# Minibinder mutants against a putative quinol monooxygenase

The target is a putative quinol monooxygenase from Roseovarius sp.

Target sequence: MFERDLSWPLWGVQSLLVITVLFRIKLTQYGRFVREVHENARLSLEKEHECYRFDVSCAPERNEVFLYEIYADATAFDLHKNMSHYLEFSAVTKPWIEEKNVRRFYMRKDNKDG

Starting binder sequence: QEPAWERRLRHYFRHLQIDLRAFMAADAGGLEEVLRRLFPDDDEDEDTTTRYPSDEEALAIIRRALQ

Predicted complex (target, then binder):
């Protein structure tokens, strides 16, 4: 018997997992970071069947990069975090980051009643 | 094979011209705390806001650990 599963919506509707990331990057490393994050985005979409979206948006005047990512579920996101392209991106870029804000959202799949 | 945390530290230590091997040998108990301060855990499994040290703050953290 499961106790409580507080990590999943209770209403029974299948949901996609949305991850947003806002980076603020050290001024001298912004261009390198943008190149690395685009490569990670490309490989995520190419190699991960359940990574449905990985948009990179840049605000160079603020040294910011915003990521909008969609995964099939939390398991798909766990797999993403263990992929070699993610691990390499993380290791290379971590010294360049000033601040990283991560938020999780759930996007409903069904279109009933609108 | 070199751990990712050592590779990240070597980047900083190269800029400070500090012998990483000597640092690890002299302050093995403090290494974990230095790593925690330089590279905060950004557990992407939860909503988080993580601030990383500036280059100046990172240098101060490393310098303090050497003394």
């Amino acid at each position: 018997m499961f106790e409580r599963d507080l990590s999943w919506p209770l209403w029974g509707v299948q949901s996609l997992l949305v991850i947003t990331v806002l980076f603020r990057i050290k001024l001298t490393q912004y261009g390198r970071f943008v190149r690395e994050v685009h490569e990670n985005a490309r490989l995520s979409l190419e190699k991960e069947h359940e990574c449905y979206r990985f948009d990179v948006s840049c605000a160079p005047e603020r040294n910011e990069v915003f990521l909008y990512e969609i995964y099939a579920d939390a398991t798909a996101f766990d797999l993403h975090k263990n992929m070699s392209h993610y691990l390499e991106f993380s290791a290379v870029t971590k010294p360049w980051i000033e601040e990283k804000n991560v938020r999780r959202f759930y996007m409903r799949k069904d279109n009933k009643d609108g | 094979q070199e751990p990712a945390w050592e590779r990240r530290l070597r980047h900083y230590f190269r800029h400070l011209q500090i012998d990483l091997r000597a640092f690890m040998a002299a302050d093995a108990g403090g290494l974990e705390e230095v790593l925690r301060r330089l590279f905060p855990d950004d557990d992407e499994d939860e909503d988080t806001t993580t601030r990383y040290p500036s280059d100046e703050e990172a240098l101060a953290i490393i310098r303090r650990a050497l003394q």

All structures and outcomes described here are computed predictions, and none comes from an experiment.

1. His11Tyr + Asp42Glu comes out ahead of the starting design in the prediction. In the binder's first helix, His11 touches only target Pro95, whereas the larger tyrosine also reaches Gln29 and Trp96. In the binder's long loop, Glu42 keeps the aspartate's salt bridges to target Lys94 and Lys100. The broader aromatic contact is the likelier source of the gain, though the mutations are not tested separately. Both are carried forward, making this the parent sequence for what follows.

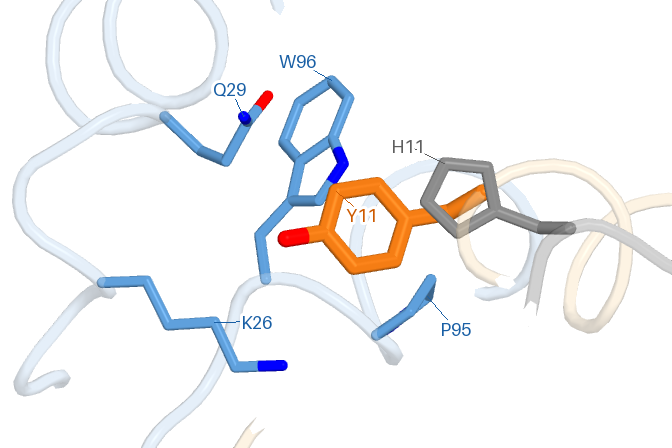
His11Tyr near target Gln29, Pro95 and Trp96, with the old side chain in gray, the new one in orange and target residues in blue. Throughout, dashed lines are the polar contacts of just the one model drawn; some don't hold up in repeat predictions, and the text doesn't count them.

2. Phe39Gln + Thr50Asp is strongly disfavored by the calculation, which cannot place the binder reliably. In the parent sequence, loop residue Phe39 rests against target Lys94 and Pro95, and Thr50 in the binder's strand pairs its backbone with target Lys100. Glutamine gives up a hydrophobic ring and aspartate suits strands poorly, so either could be responsible.

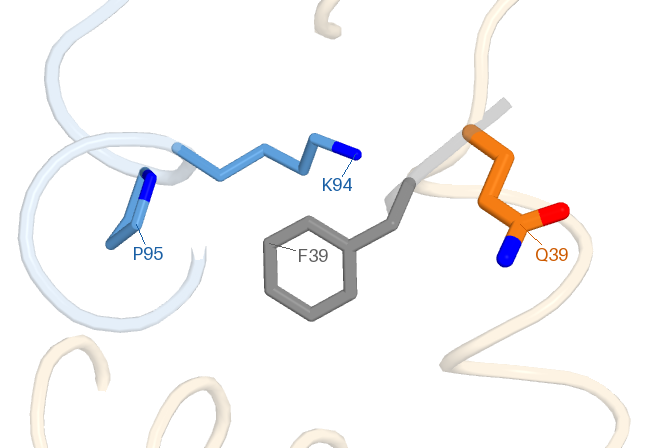
Phe39Gln beside target Lys94 and Pro95, with the mutant overlaid on the parent's pose.

3. Arg8Glu + Arg37Glu + Glu42Asp is predicted to improve binding. Arg8, in the first helix, holds a positive charge close to target Lys94. Glutamate replaces that repulsion with a salt bridge and still touches target Ala91, which plausibly explains the gain. Binder position 37 has no steady contact before or after, and the restored Asp42 bridges to target Lys100 but not Lys94. All three changes enter the parent sequence.

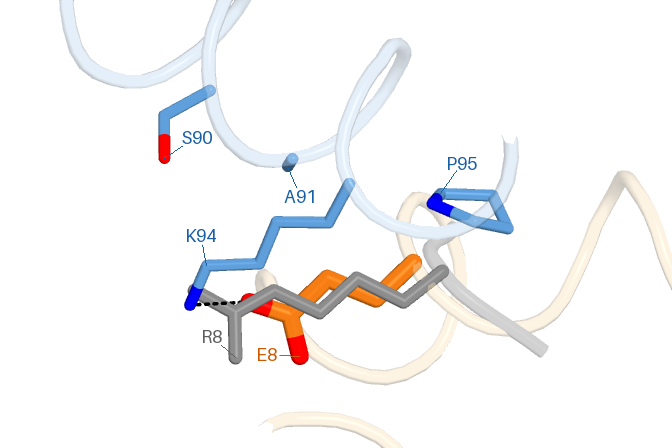
Arg8Glu with target Ala91, Lys94 and Pro95.

4. Tyr11Lys + Asp47Asn gives a large predicted loss. Lys11 gives up the tyrosine's contacts with target Gln29, Pro95 and Trp96 and brings a like charge near target Arg32, while binder Glu8 loses its salt bridge. In the loop, Asn47 preserves the aspartate's contact with target Arg103 and its hydrogen bond to the Arg104 backbone, so suspicion falls mainly on the lysine.

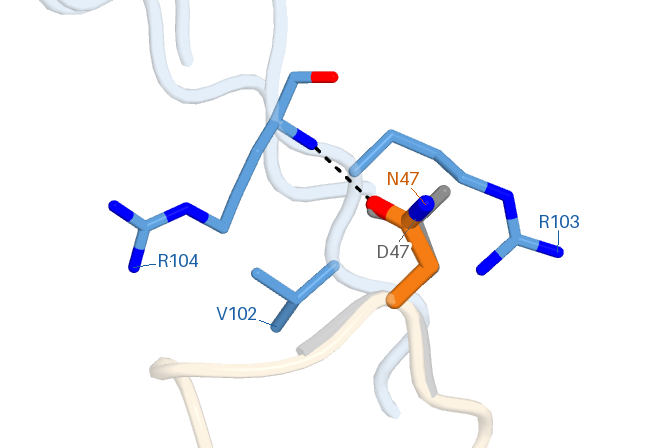
Asp47Asn alongside target Val102, Arg103 and Arg104.

5. Arg10Ile + Phe39Tyr + Arg51Lys falls far behind in the prediction. Binder position 10 has no steady contact with either side chain, and strand residue 51 goes from grazing target Glu98 and Glu99 to resting on Glu99. Tyr39 keeps target Lys94 but loses Pro95, and binder Tyr11 loses its three contacts. A loosened hold around Pro95 may be the cause, but it cannot be traced to one mutation.

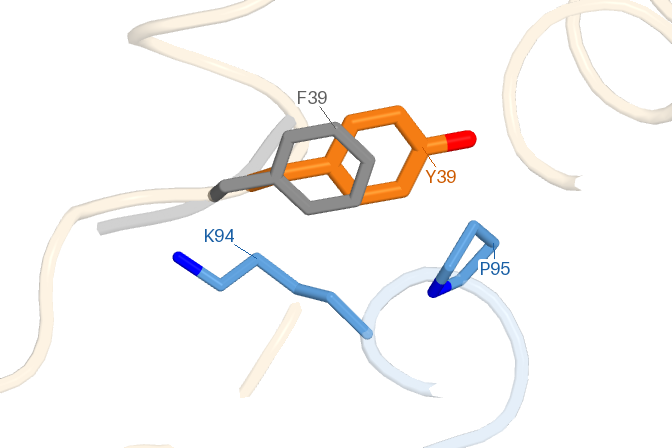
Phe39Tyr next to target Lys94 and Pro95.

6. Tyr12Asn + Thr48Tyr leaves predicted binding about level, and the parent sequence stays. Asn12, in the first helix, touches target Pro95 as the tyrosine does. Tyr48 retains the strand's backbone pairing with target Val102 and adds side-chain contact there, though a hydrogen bond to Asn101 goes. Binder Tyr11 shifts toward target Glu88 and Ala91. Since backbone pairing needs no particular side chain, position 48 may have some latitude.

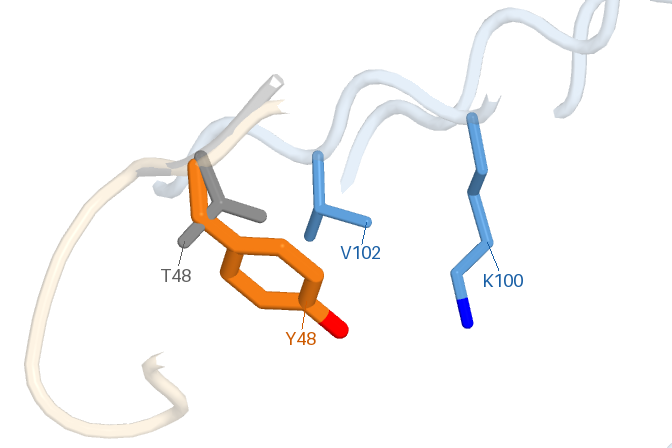
Thr48Tyr with target Lys100 and Val102.

7. Glu8Trp + Tyr11Gln is predicted to impair binding severely. Trp8 still lies against target Ala91 and Lys94 but cannot form the salt bridge. Gln11 touches only target Val92 in place of Gln29, Pro95 and Trp96, and binder Phe39 also loses Pro95. Removing both a charge pair and the ring at position 11 probably costs more than the tryptophan's bulk returns.

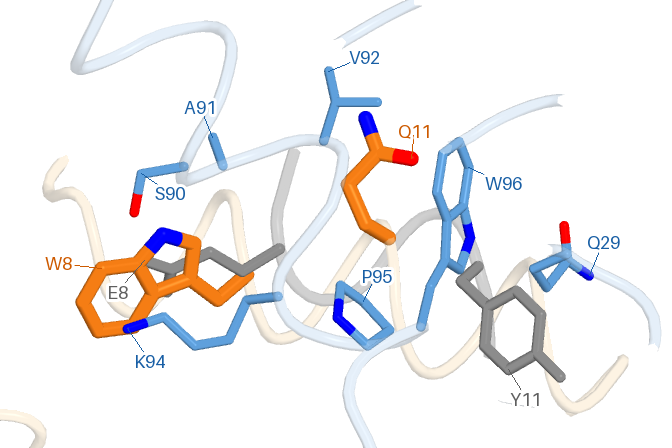
Glu8Trp and Tyr11Gln among target Gln29, Ala91, Val92, Lys94, Pro95 and Trp96.

8. Arg7Tyr + Tyr11Asp comes out behind in the prediction. Arg7, in the first helix, forms a salt bridge with target Glu88 and touches Ala91, while Tyr7 finds no steady partner. Asp11 merely brushes target Arg32, and binder Glu8 leaves Lys94 to pair with that arginine. The helix appears to shift once the ring at position 11 is gone.

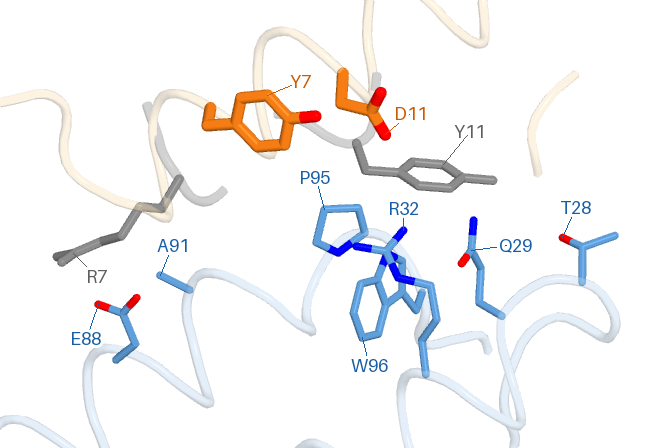
Tyr11Asp and Arg7Tyr with target Gln29, Arg32, Glu88, Ala91, Pro95 and Trp96.

9. Arg7Glu + Asp42Glu is heavily disfavored by the calculation. Glu42 reproduces the aspartate's contact and salt bridge with target Lys100. Glu7, however, loses target Glu88 and Ala91 and only skims Arg32. An acid at a position that faced Glu88 is the more plausible culprit.

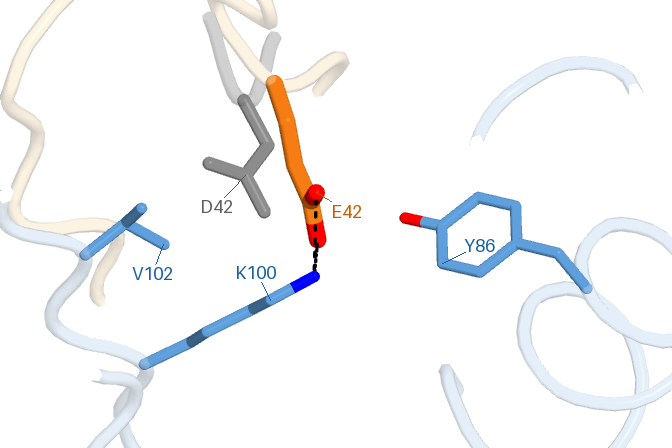
Asp42Glu near target Tyr86, Lys100 and Val102.

10. Glu8Tyr + Tyr12Gln + Thr50Asn brings a large predicted loss, with no dependable model of the complex. The mutations remove the acid that pairs with target Lys94, the ring beside target Pro95 and the threonine opposite target Lys100. Position 12 accepts asparagine in mutant 6, which hints that the other two matter more.

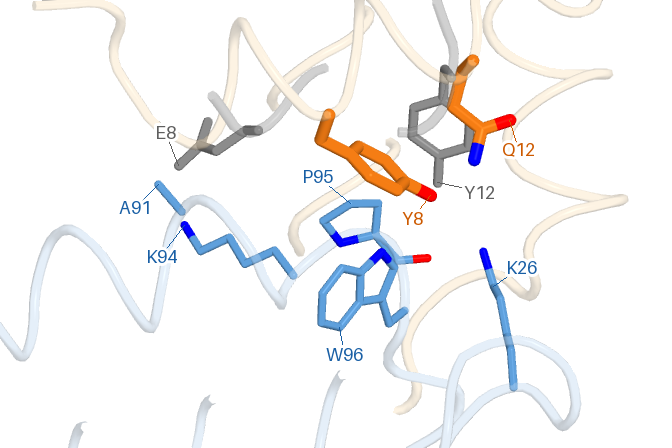
Glu8Tyr and Tyr12Gln near target Ala91, Lys94 and Pro95, with the mutant overlaid on the parent's pose.

11. Asp45Trp + Thr50Glu ends up far behind in the prediction, and its placement is uncertain. Loop residue Asp45 forms a salt bridge with target Lys81 and a backbone hydrogen bond to Arg104, despite lying near Asp78. Tryptophan cannot supply that charge pair. As in mutants 2 and 10, Thr50 is replaced, suggesting that its branched, strand-favoring side chain matters, although it never changes alone.

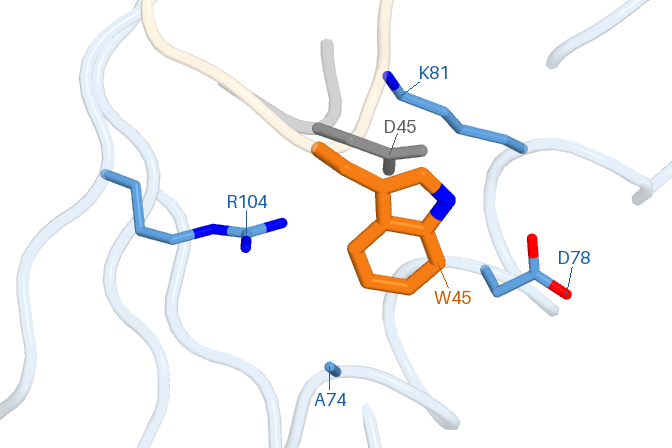
Asp45Trp with target Asp78, Lys81 and Arg104.

12. Arg7Tyr + Asp42Glu + Glu46Phe makes no real difference to the prediction and is not kept. Here Tyr7 touches target Glu88 and Ala91, with a hydrogen bond to Glu88 replacing the arginine's salt bridge. Glu42 still pairs with target Lys100, and loop position 46 remains at the fringe of the interface. The tolerance of Tyr7 and Glu42 points to Asp11 and Glu7 as the liabilities in mutants 8 and 9.

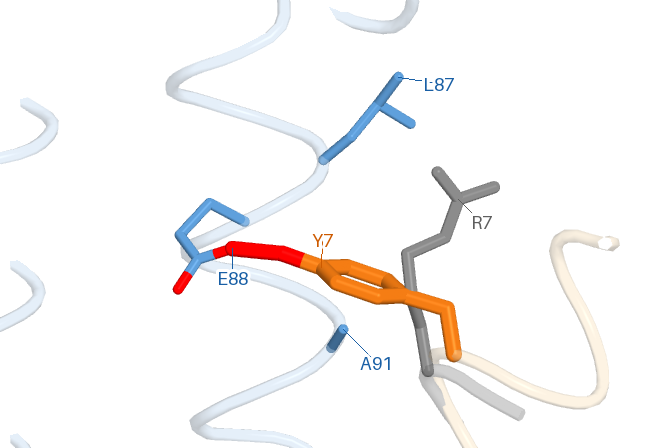
Arg7Tyr beside target Leu87, Glu88 and Ala91, with the parent overlaid on the mutant's pose.

13. Glu46His + Arg51Glu is neither favored nor disfavored by the calculation, so the parent sequence stands. His46, like the glutamate, only grazes target Val102 and Arg104. Glu51 makes closer contact with target Glu99 than the arginine does, but carries the same charge as that neighbor. Both binder positions seem peripheral.

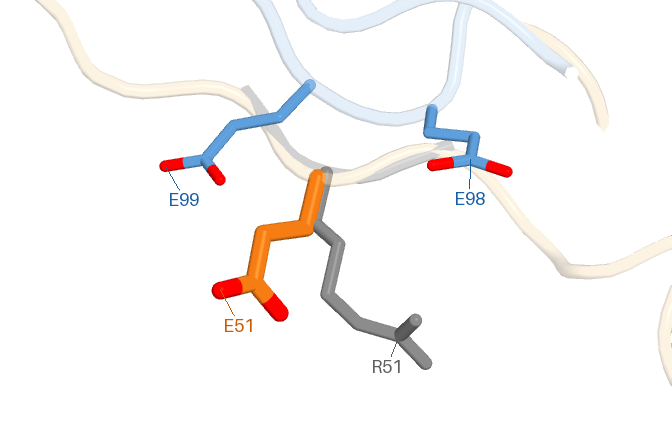
Arg51Glu next to target Glu98 and Glu99.

14. Arg10Lys + Ile62Leu yields a predicted gain. Neither position, in the binder's first and last helices, contacts the target steadily before or after. Binder Tyr11 moves from target Gln29, Pro95 and Trp96 to Glu88 and Ala91, forming a hydrogen bond with Glu88. A similar move brings no benefit in mutant 6, so the contacts do not explain the result. Both mutations join the parent sequence.

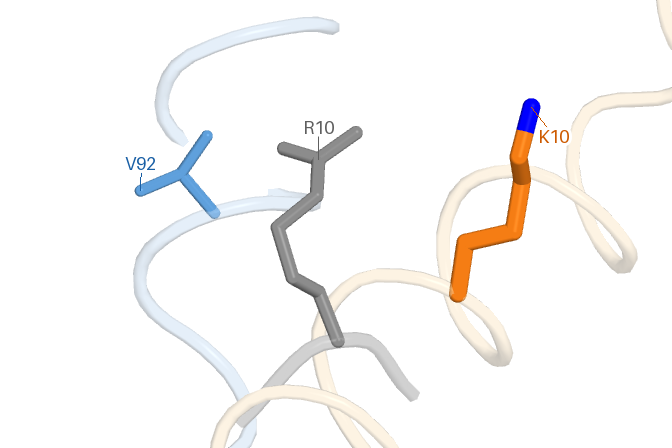
Arg10Lys with target Val92.

15. Tyr11Phe + Tyr12His + Asp47Tyr is predicted to impair binding greatly, and no reliable arrangement emerges. Phe11 lacks the hydroxyl that bonds to target Glu88, His12 changes the ring against target Pro95, and Tyr47 removes the acid beside target Arg103 and Arg104. Their separate effects cannot be resolved.

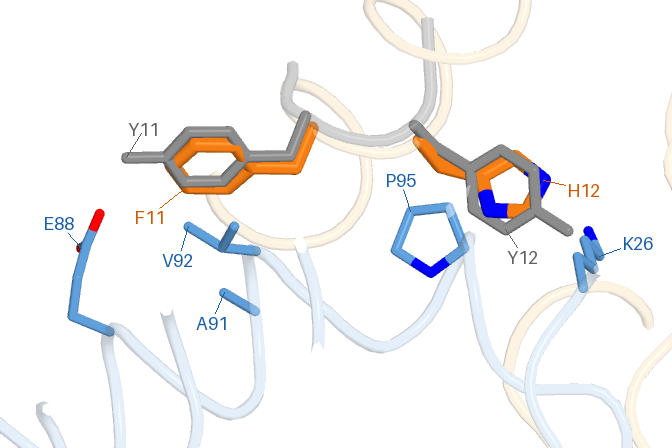
Tyr11Phe and Tyr12His among target Glu88, Ala91, Val92 and Pro95.

16. Glu8Val + Asp47Gln is sharply disfavored by the calculation, which settles on no clear binding mode. Valine cannot pair with target Lys94. Glutamine is longer than Asp47 and uncharged, and may fail to reproduce its hydrogen bond to the target Arg104 backbone. Both changes take negative charge away from basic parts of the target.

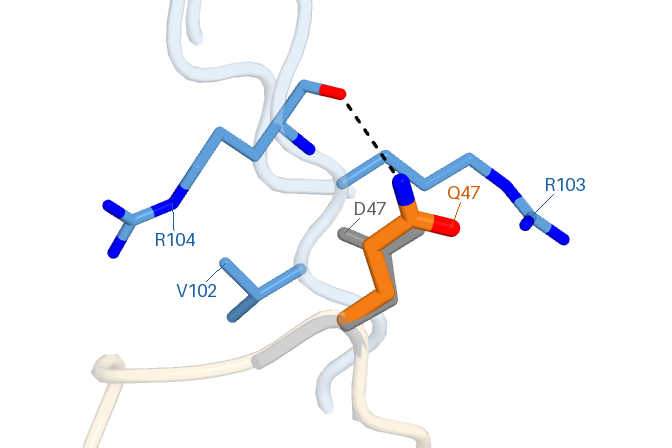
Glu8Val's partner mutation, Asp47Gln, with target Val102, Arg103 and Arg104.

17. Asp47Gly + Asp55Ser produces a steep predicted loss and an unresolved complex. Glycine has no side chain to meet target Arg103 or Arg104 and may loosen the loop leading into the binder's strand. Serine, in the last helix, cannot maintain Asp55's salt bridge to target Lys26. The pair thus removes contacts near both ends of the strand.

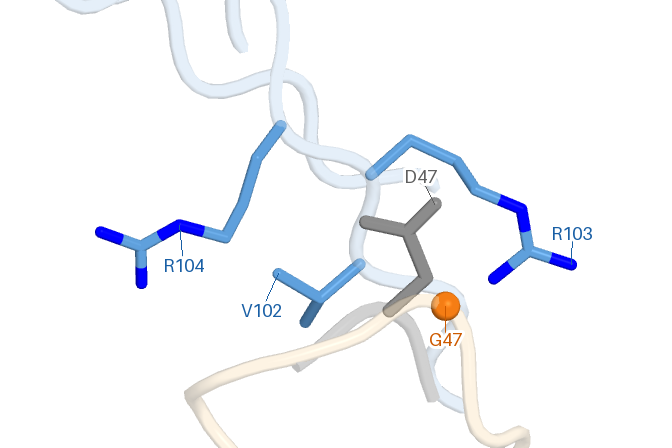
Asp47Gly beside target Val102, Arg103 and Arg104, with the mutant overlaid on the parent's pose.

18. Glu8Phe + Tyr11Lys lands well behind in the prediction. Phe8 touches target Pro95 instead of Ala91 and Lys94, and Lys11 has no steady contact where the tyrosine meets target Glu88, Ala91 and Val92. Binder Arg7 and His15 lose contacts too, suggesting that the first helix as a whole is displaced.

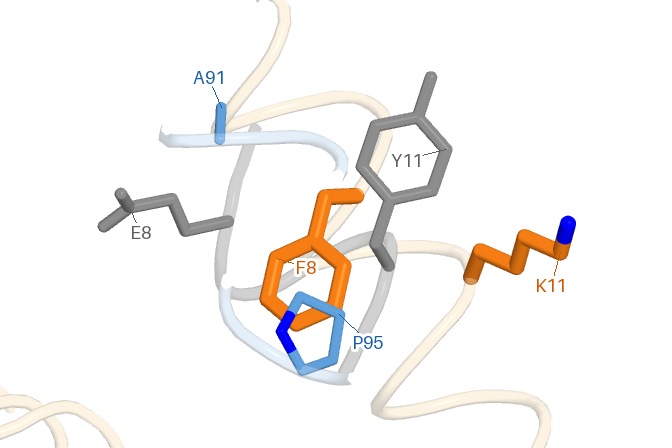
Glu8Phe and Tyr11Lys near target Ala91 and Pro95, with the parent overlaid on the mutant's pose.

19. Glu46Gln + Tyr52Asp is strongly disfavored, and the calculation leaves the binder's position in doubt. Glu46 only brushes target Arg104, and its position accepts other residues in mutants 12 and 13. Tyr52, in the strand, lies against target Ile97 and Glu98 and pairs its backbone with Glu98. Replacing this ring with a short acid beside a glutamate is the probable cause.

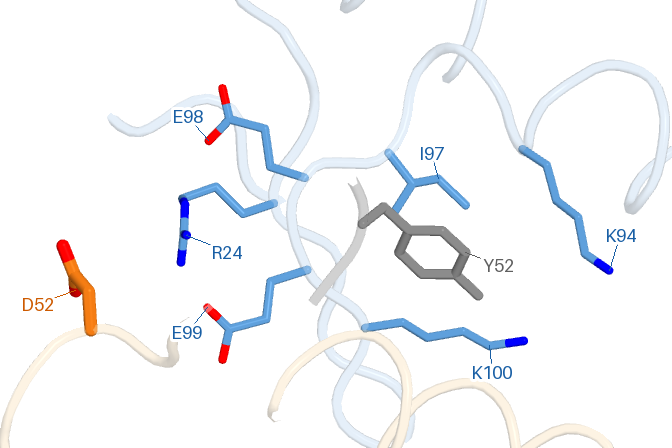
Tyr52Asp near target Ile97, Glu98 and Glu99, with the mutant overlaid on the parent's pose.

The best design overall is mutant 14, which is predicted to bind far better than the starting design and has a confidently modelled interface. It carries Arg8Glu + Arg10Lys + His11Tyr + Arg37Glu + Ile62Leu, with position 42 back at aspartate.

Final binder sequence: QEPAWERELKYYFRHLQIDLRAFMAADAGGLEEVLRELFPDDDEDEDTTTRYPSDEEALAILRRALQ

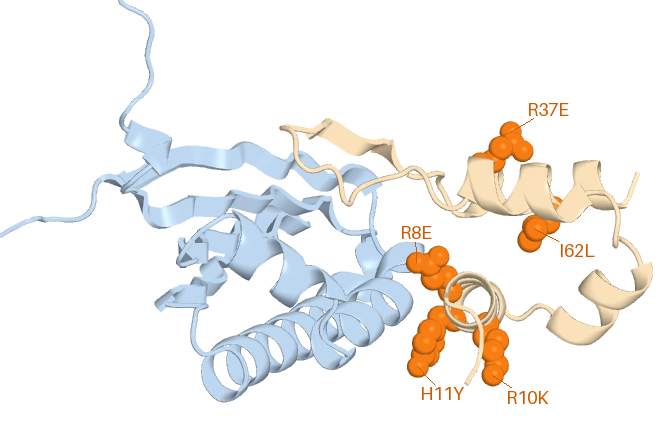
The final complex, with the target in pale blue, the binder in pale orange and side chains that differ from the start as orange spheres.

The predictions favor a binder that lays a helix across the target surface from Glu88 to Trp96 and pairs a strand with target Glu98, Lys100 and Val102. Because mutations are always combined, the preferences at single positions are inferences. In the binder's helix, they are glutamate at 8 for target Lys94, tyrosine at 11 for nonpolar contact and a hydrogen bond to Glu88, and a hydrogen-bond donor such as arginine or tyrosine at 7. Binder Tyr12 and His15 cover target Pro95, and Phe39 adds a ring against Lys94.

Along the strand, the calculation favors keeping Thr50 and the aromatic Tyr52, with more freedom at binder positions 48 and 51 and at nearby 46. Around it, acidic binder residues match a basic target surface: aspartate or glutamate at 42 for Lys100, Asp45 for Lys81, Asp47 for Arg103 and the Arg104 backbone, and Asp55 for Lys26. The changes to avoid, by these predictions, are an acid at binder position 7 or 52, a basic or uncharged residue at 8, a nonaromatic residue at 11, and replacement of Phe39, Asp47 or Thr50.